Tuning a nanobody against a redoxin domain-containing protein

The target is a redoxin domain-containing protein from unclassified Actinomycetota, or possibly one domain of it: MGSTFGVGRQAPTFTLPATDGGTVSLSDYRGDWLPVLVFFVADDPRTLARLTAFSAAAEALWGLRGQLVGVAVAEPEDLRRVEESSGGLSFPLLSDADGRVSRSYSAFGGPGSEATPLAVVVDRSGKIVWSGRDDQATPMAVIAAFRDVVR

The starting binder is a 126-residue nanobody: QVQLVESGGGLVQAGDSLRLSCAASGRTSRIVGVAWFRQAPGKEREFVAAIGWNSGKTYYADSVRGRFTISKDNAKNTVNLRMNSLKSEDTAIYYCAAATRFGPNYYDSEGGYTYWGQGTQVTVSS

Modelled complex:
Amino acid sequence: MGSTFGVGRQAPTFTLPATDGGTVSLSDYRGDWLPVLVFFVADDPRTLARLTAFSAAAEALWGLRGQLVGVAVAEPEDLRRVEESSGGLSFPLLSDADGRVSRSYSAFGGPGSEATPLAVVVDRSGKIVWSGRDDQATPMAVIAAFRDVVR
Amino acid sequence: QVQLVESGGGLVQAGDSLRLSCAASGRTSRIVGVAWFRQAPGKEREFVAAIGWNSGKTYYADSVRGRFTISKDNAKNTVNLRMNSLKSEDTAIYYCAAATRFGPNYYDSEGGYTYWGQGTQVTVSS
């Protein structure tokens, strides 16, 4: 148990480099937006399709006050290659090169664990209000969660 | 990576119509939305209208709602602003702007737009 992650708890904070050269902090969303954190594995063969599906859902989520943010254990230049391969994504990708943020969200477990897809919805106050893994870490599941949570 | 060029400005009479165009080139697949802003002499630049690049959803400032129409021509990668019933208050430099991400300042704030055109002058005389 390496984190205090869980629905109802405050989301672990972060400030991470984005592929565009800037940084993104969780606190940037406080008060106005619900960040949707999409944890992924940069070199997984399914990543491009998954991120593209989230990119296609970005406007719908934005209309519900959701802001997509991708996070992966990778260097910025690896994430830029992911963006180039997609033809461009409608949300930022953040470099968690040392894995600290991913571990605090339990996106990558302990020794011998493999990375699993994870999506997390954080409310305007910084509290985790929903999370989903594997078959629940999809745009459809996140949109459904917004209907249940944001109302 | 995205270049925007406005055209169609000019001098018109109050009550006239005018059509502005914004031609997008470069990596246009990165665009998620386009907006028109305008700046009158001595005033802050203000939002006029926006359109979702893929959705076609439109947004308007209250001052132009019902008079202006924003549309996109997919074949030409252009965004048009049809301005009807022009008033002297519409006199301004009109800028088009493109967003590449769905962020907190999407349609009515300058901060949501990464790429900007040079502007085209619209002058409405009485």

The site combines helical target residues, including Asp28, Ala58, Glu59, Trp62 and Glu83, with Gln67 on a strand and Trp33 and Gly87 to Pro92 in loops. Numbering runs sequentially along each chain, with no antibody scheme applied. All structures and outcomes here are computed rather than measured, so read every effect on binding as a prediction.

At the start, the binder's CDR3 makes most of the contacts. Its Arg101 forms a salt bridge with target Glu83, while its Phe102, Tyr106 and Tyr107 gather around target Trp62. From CDR2, Ser55 hydrogen-bonds to target Glu59. Each candidate is made from and compared with the parent, meaning the best design so far, and mutations always refer to the binder.

With Y106G, predicted binding goes down. In the parent, CDR3's Tyr106 rests against target Trp62, whereas the candidate cannot be placed reliably. Glycine removes the ring and loosens the backbone, and either could account for the loss.

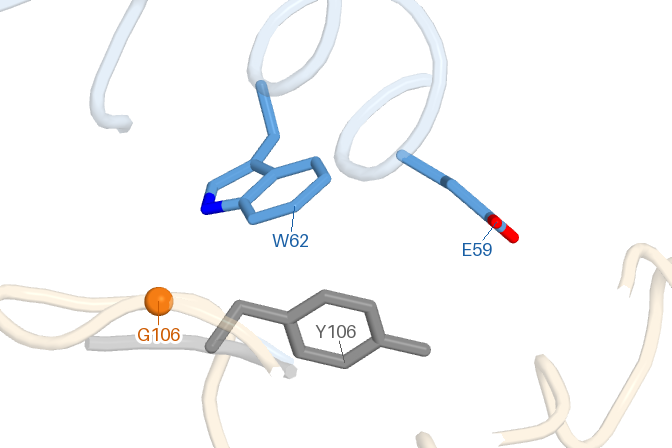
Y106G is laid onto the parent's pose near target Glu59 and Trp62, with the old side chain gray, the new one orange and target residues blue. In every panel, a dashed line is a polar contact in that particular model; some don't hold up in repeat predictions, and the text doesn't count them.

Relative to the parent, N54A+G103P+Y106F makes the modeled interaction weaker. Binder Asn54 in CDR2 has no steady contact to lose, but Tyr106 touches target Trp62, and the Gly103 backbone hydrogen-bonds to target Trp62 and Gln67. The candidate's placement is uncertain. Proline restricts the backbone and lacks an amide hydrogen, which makes it a suspect, though this candidate cannot separate the three mutations.

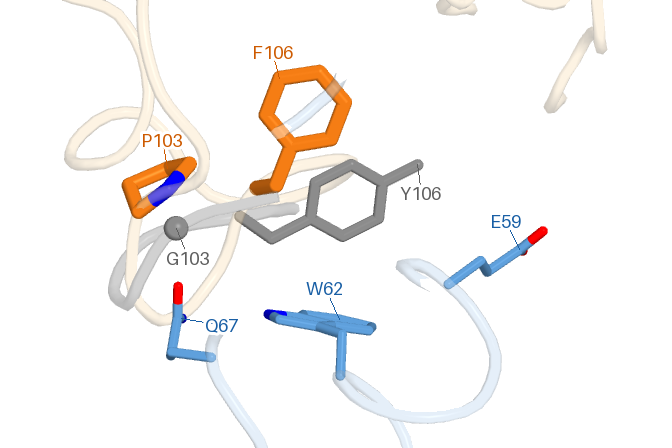
Y106F and G103P are shown with target Glu59, Trp62 and Gln67.

For T100Y, predicted affinity falls. The parent's Thr100, in CDR3, only grazes target Leu89 and Ser90, and the tyrosine version has no dependable bound structure. The large ring may disturb the loop, but the contacts don't establish a cause.

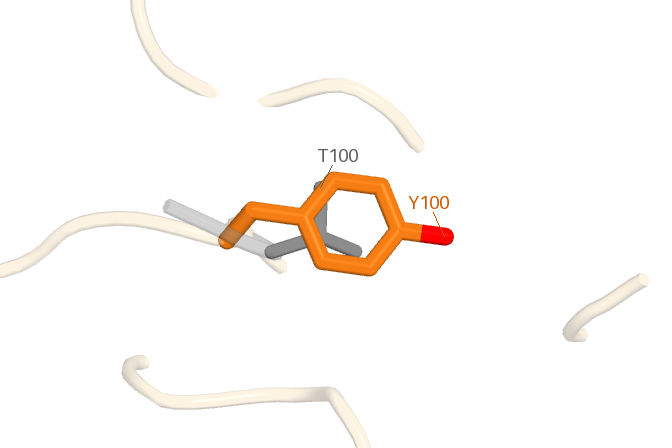
T100Y is laid onto the parent's pose, with no target residue near enough to draw.

With F102R+G103K+P104Y, computed binding goes down. The parent's Phe102 nestles among target Ala58, Glu59, Trp62 and Ser90 and pairs its backbone with that of Ser90. Next along CDR3, Gly103 makes its backbone bonds and Pro104 brushes target Trp33 and Gln67. No trustworthy arrangement emerges for the candidate. Losing the phenyl ring is one plausible cause among the three changes.

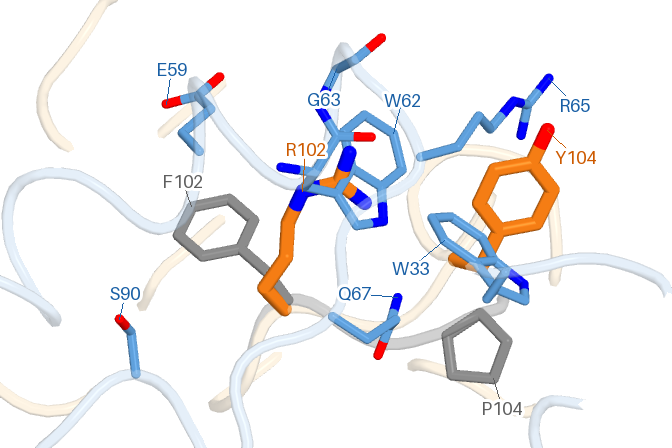
F102R and P104Y are overlaid on the parent's pose among target residues including Trp33, Glu59, Trp62, Gln67 and Ser90.

T100I+G103N+P104R makes the predicted interaction far stronger. Binder Ile100 stays as marginal as the threonine, and Asn103 keeps the backbone bond to target Trp62 but not to Gln67. Where proline made only light contact, binder Arg104 lies against target Trp33, hydrogen-bonds to the backbone of target Asp28, and uses its own backbone to bond with target Gln67. Arginine's reach and free backbone amide seem to suit this patch, although the gain belongs to the three mutations together. This candidate becomes the parent.

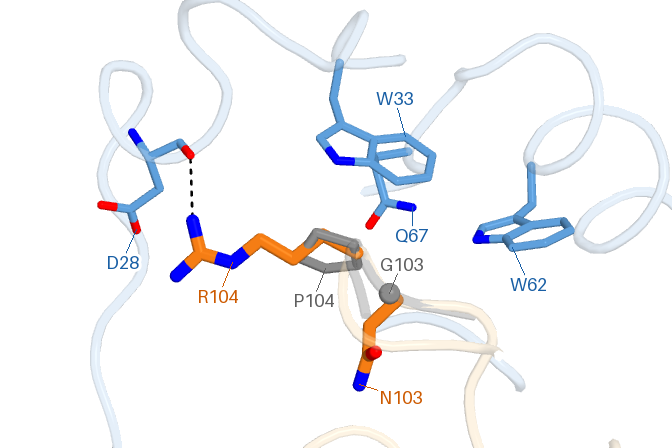
P104R and G103N are shown with target Asp28, Trp33, Trp62 and Gln67.

For Y106F, expected affinity stays about level. Either residue leans on target Trp62 and makes a backbone hydrogen bond to it. Taken with the glycine result, this suggests that the ring matters and the hydroxyl is dispensable. The parent keeps tyrosine.

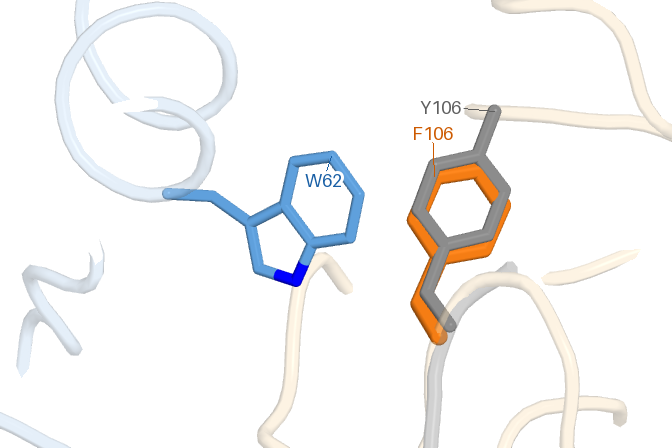
Y106F is shown beside target Trp62.

With Y59L, predicted binding drops. CDR2's Tyr59 touches target Trp62 in this parent, while leucine finds no lasting contact. Binder Phe102 gains a backbone bond to target Gln67, but that apparently does not make up for the missing tyrosine.

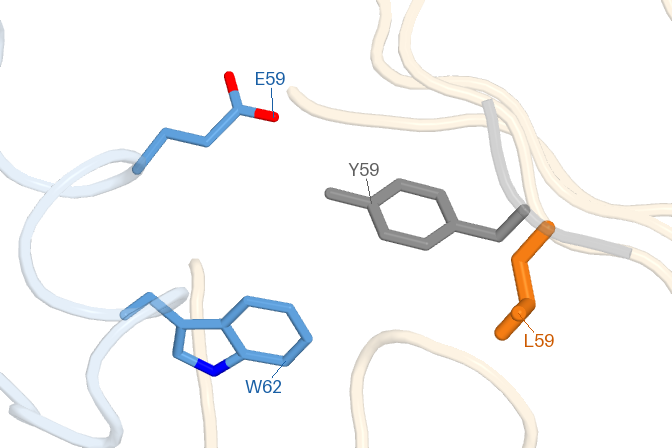
Y59L is shown with target Glu59 and Trp62.

Relative to the parent, R104W makes the modeled interaction far weaker. Tryptophan still meets target Trp33, but the hydrogen bonds to target Asp28 and Gln67 disappear. This single mutation shows that arginine matters here, probably because the patch rewards polar bonding as well as surface coverage.

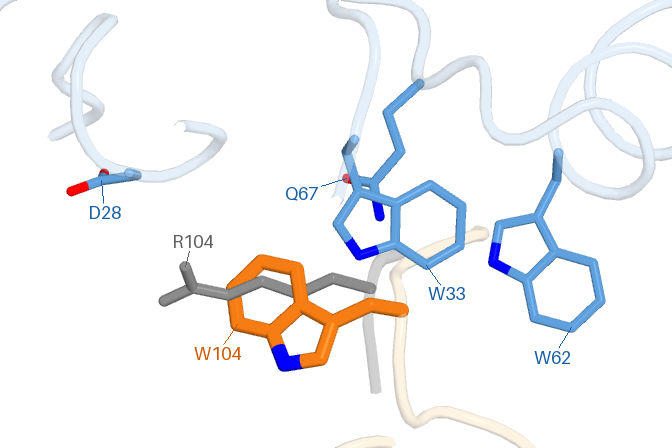
R104W is shown with target Asp28, Trp33, Trp62 and Gln67.

For F102A, predicted affinity falls sharply. The parent's ring covers Ala58, Glu59 and Trp62 on the target helix, with its backbone bonded to target Ser90. With alanine, the binder has no convincing position on the target. A methyl group is presumably too small to anchor CDR3 there.

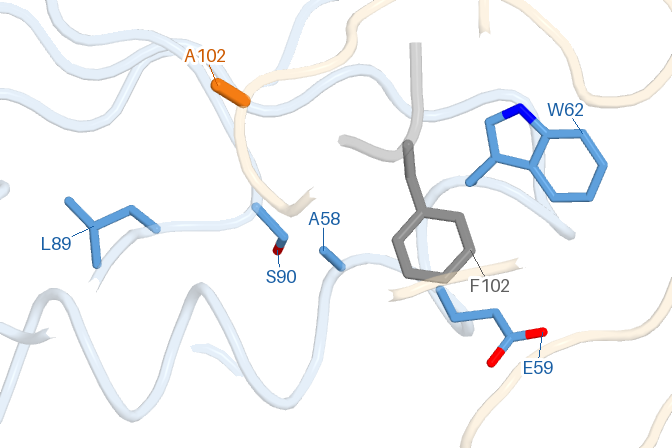
F102A is laid onto the parent's pose with target Ala58, Glu59, Trp62, Leu89 and Ser90.

With A99R, computed binding goes up. Alanine at this CDR3 position has no consistent contact, whereas arginine reaches target Trp62, where a cation-pi interaction is plausible. Elsewhere, CDR1's Arg30 meets target Gly88, and binder Phe102 and Arg104 gain backbone bonds to target Gln67 and Trp33, respectively. Binder Tyr59 loses its contact with target Trp62. Some of the benefit may come from this wider resettling, and Arg99 is carried forward.

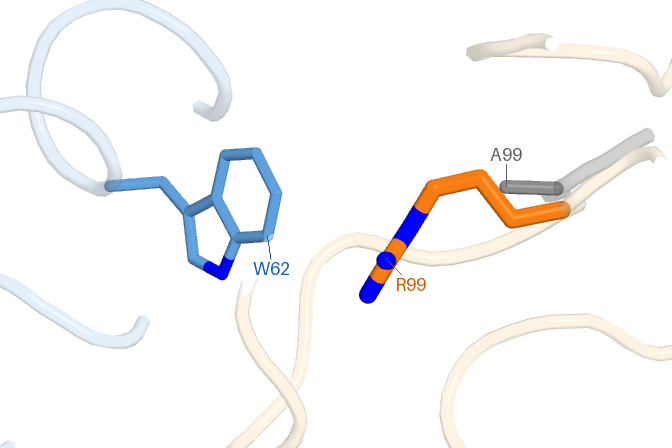
A99R is shown beside target Trp62.

R99E makes the predicted interaction far weaker. The arginine that lay against target Trp62 is gone, and the resulting complex is too uncertain to interpret. A negative charge is likely a poor partner for an indole face, especially at a site that already carries acidic residues.

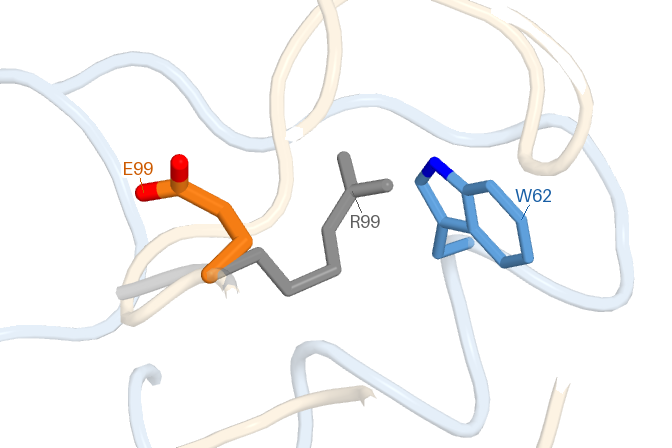
R99E is shown with target Trp62.

For F102L, modeled affinity falls. Leucine keeps the contacts with target Ala58, Glu59 and Trp62 and the backbone bonds to target Gln67 and Ser90, but it no longer fits snugly against Ser90. Binder Arg101 gains a bond to the backbone of target Leu89. The broad, flat phenyl ring seems to fill this space better than a branched aliphatic group.

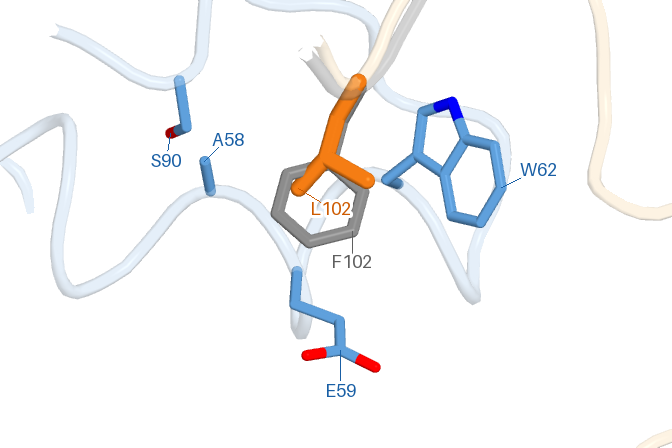
F102L is shown with target Ala58, Glu59, Trp62 and Ser90.

With G52S, predicted binding goes down. CDR2's Gly52 only skims target Glu59, and serine adds a hydrogen bond to it, so the contacts don't explain the result. Crowding or the cost of shedding water could outweigh the new bond.

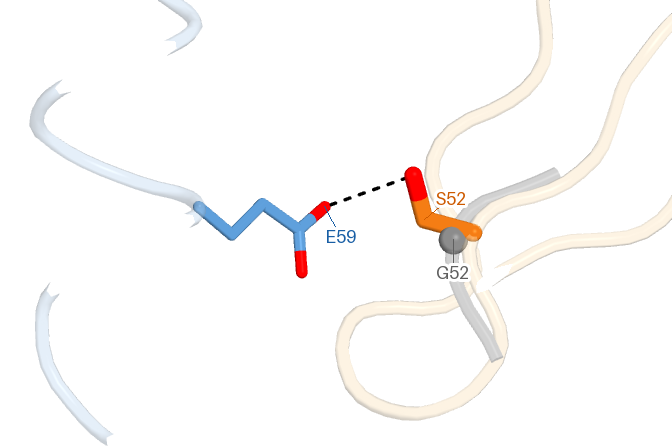
G52S is shown beside target Glu59.

Relative to the parent, Y59P weakens the computed interaction. By now binder Tyr59 has only a glancing contact with target Glu59, and proline has none that persists. Binder Phe102 also loses its backbone bond to target Gln67. Since leucine was unfavorable here too, tyrosine may help support the shape of the binding surface.

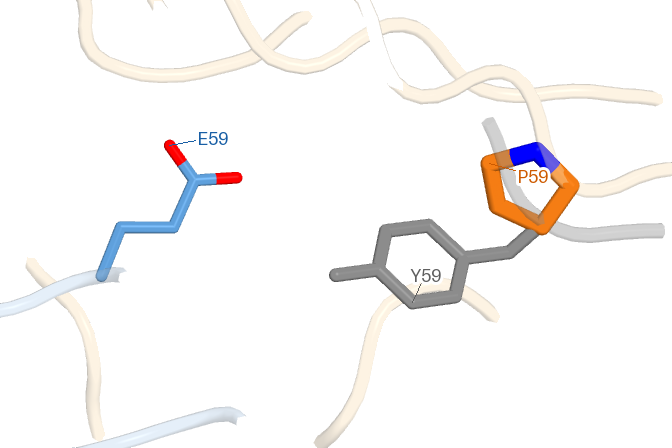
Y59P is shown with target Glu59.

For S55G, predicted affinity falls steeply. Binder Ser55 hydrogen-bonds to target Glu59, which glycine hardly reaches. A well-placed hydroxyl suits a carboxylate, so the lost bond is the likely cause, perhaps along with a floppier CDR2.

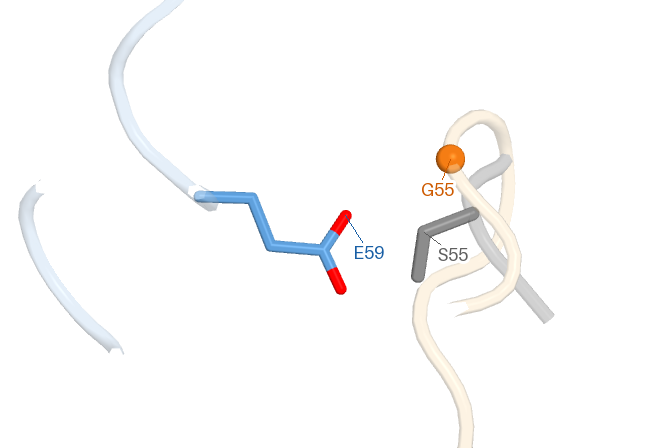
S55G is shown beside target Glu59.

With N103T, expected binding goes up. In the current parent, the Asn103 backbone bonds to target Trp62 and Gln67, while threonine keeps only the bond to Trp62. The contacts therefore don't account for the gain, though a beta-branched residue might steady the loop. Thr103 joins the parent.

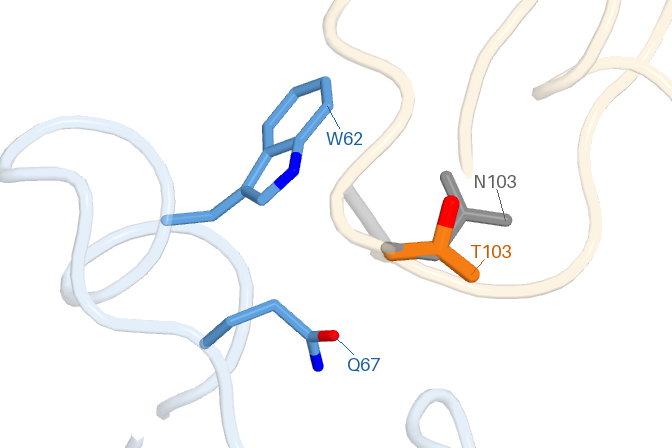
N103T is shown with target Trp62 and Gln67.

R99I makes the modeled interaction far weaker. Isoleucine scarcely reaches target Trp62, and new bonds from binder Tyr59 to target Glu59 and from the binder's Thr103 backbone to target Gln67 do not compensate. Arginine outdoes alanine, glutamate and isoleucine here, which points to a need for length, positive charge or both.

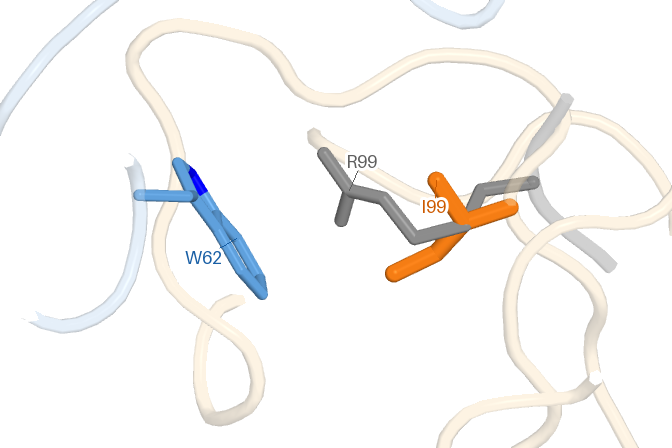
R99I is shown beside target Trp62.

For G52E+I100F+T103V, predicted affinity falls a long way. In the parent, Gly52 sits at the fringe of target Glu59, Ile100 grazes target Leu89 and Ser90, and the Thr103 backbone bonds to target Trp62. The candidate yields no reliable complex. Repulsion between the new glutamate and target Glu59, extra bulk at 100 and the lost hydroxyl at 103 are all possible causes, and none is isolated.

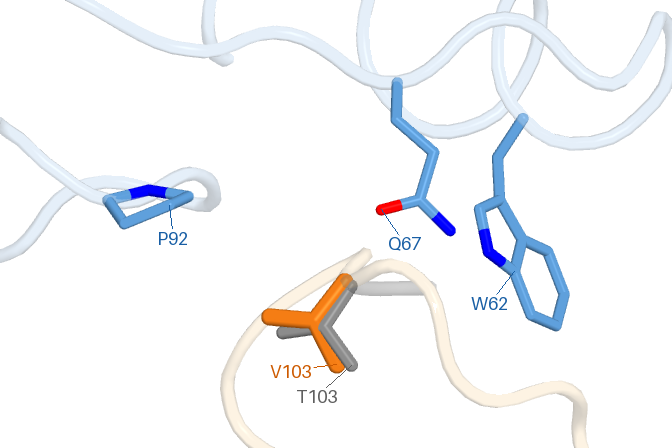
T103V is shown with target Trp62, Gln67 and Pro92.

The best design overall carries A99R+T100I+G103T+P104R. It is predicted to bind far better than the start, and its interface is modeled with confidence.

Its sequence is: QVQLVESGGGLVQAGDSLRLSCAASGRTSRIVGVAWFRQAPGKEREFVAAIGWNSGKTYYADSVRGRFTISKDNAKNTVNLRMNSLKSEDTAIYYCAARIRFTRNYYDSEGGYTYWGQGTQVTVSS

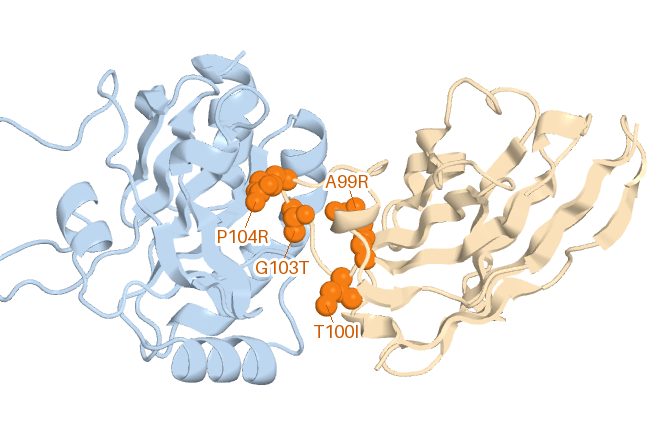
The whole final complex is shown with the target pale blue, the binder pale orange and side chains that differ from the start as orange spheres.

The predictions favor a binder that surrounds target Trp62. In CDR3, that means a long, positive arginine at 99, phenylalanine at 102 to span the target helix and Ser90, and an aromatic ring at 106, where tyrosine and phenylalanine do about equally well. They also favor arginine at 104, which in the final model lies against target Asp28, Tyr29 and Trp33, forms a salt bridge with Asp28, and bonds through its backbone to Trp33 and Gln67. Threonine is preferred to asparagine at 103, although the contact there is through the backbone. Binder Arg101 and Tyr107 contact target Glu83 and Trp62, respectively, in both the starting and final models, but neither is tested by mutation.

In CDR2, the predictions favor serine at 55 as the partner for target Glu59, along with glycine at 52 and tyrosine at 59. They argue against giving up the rings at 102 and 106, putting a short or acidic residue at 99, trading the hydrogen bonds at 104 for aromatic bulk, or, more tentatively, adding a large ring at 100. An extra hydrogen bond is not enough reason to keep a mutation, since several candidates gain one and are still predicted to bind less well.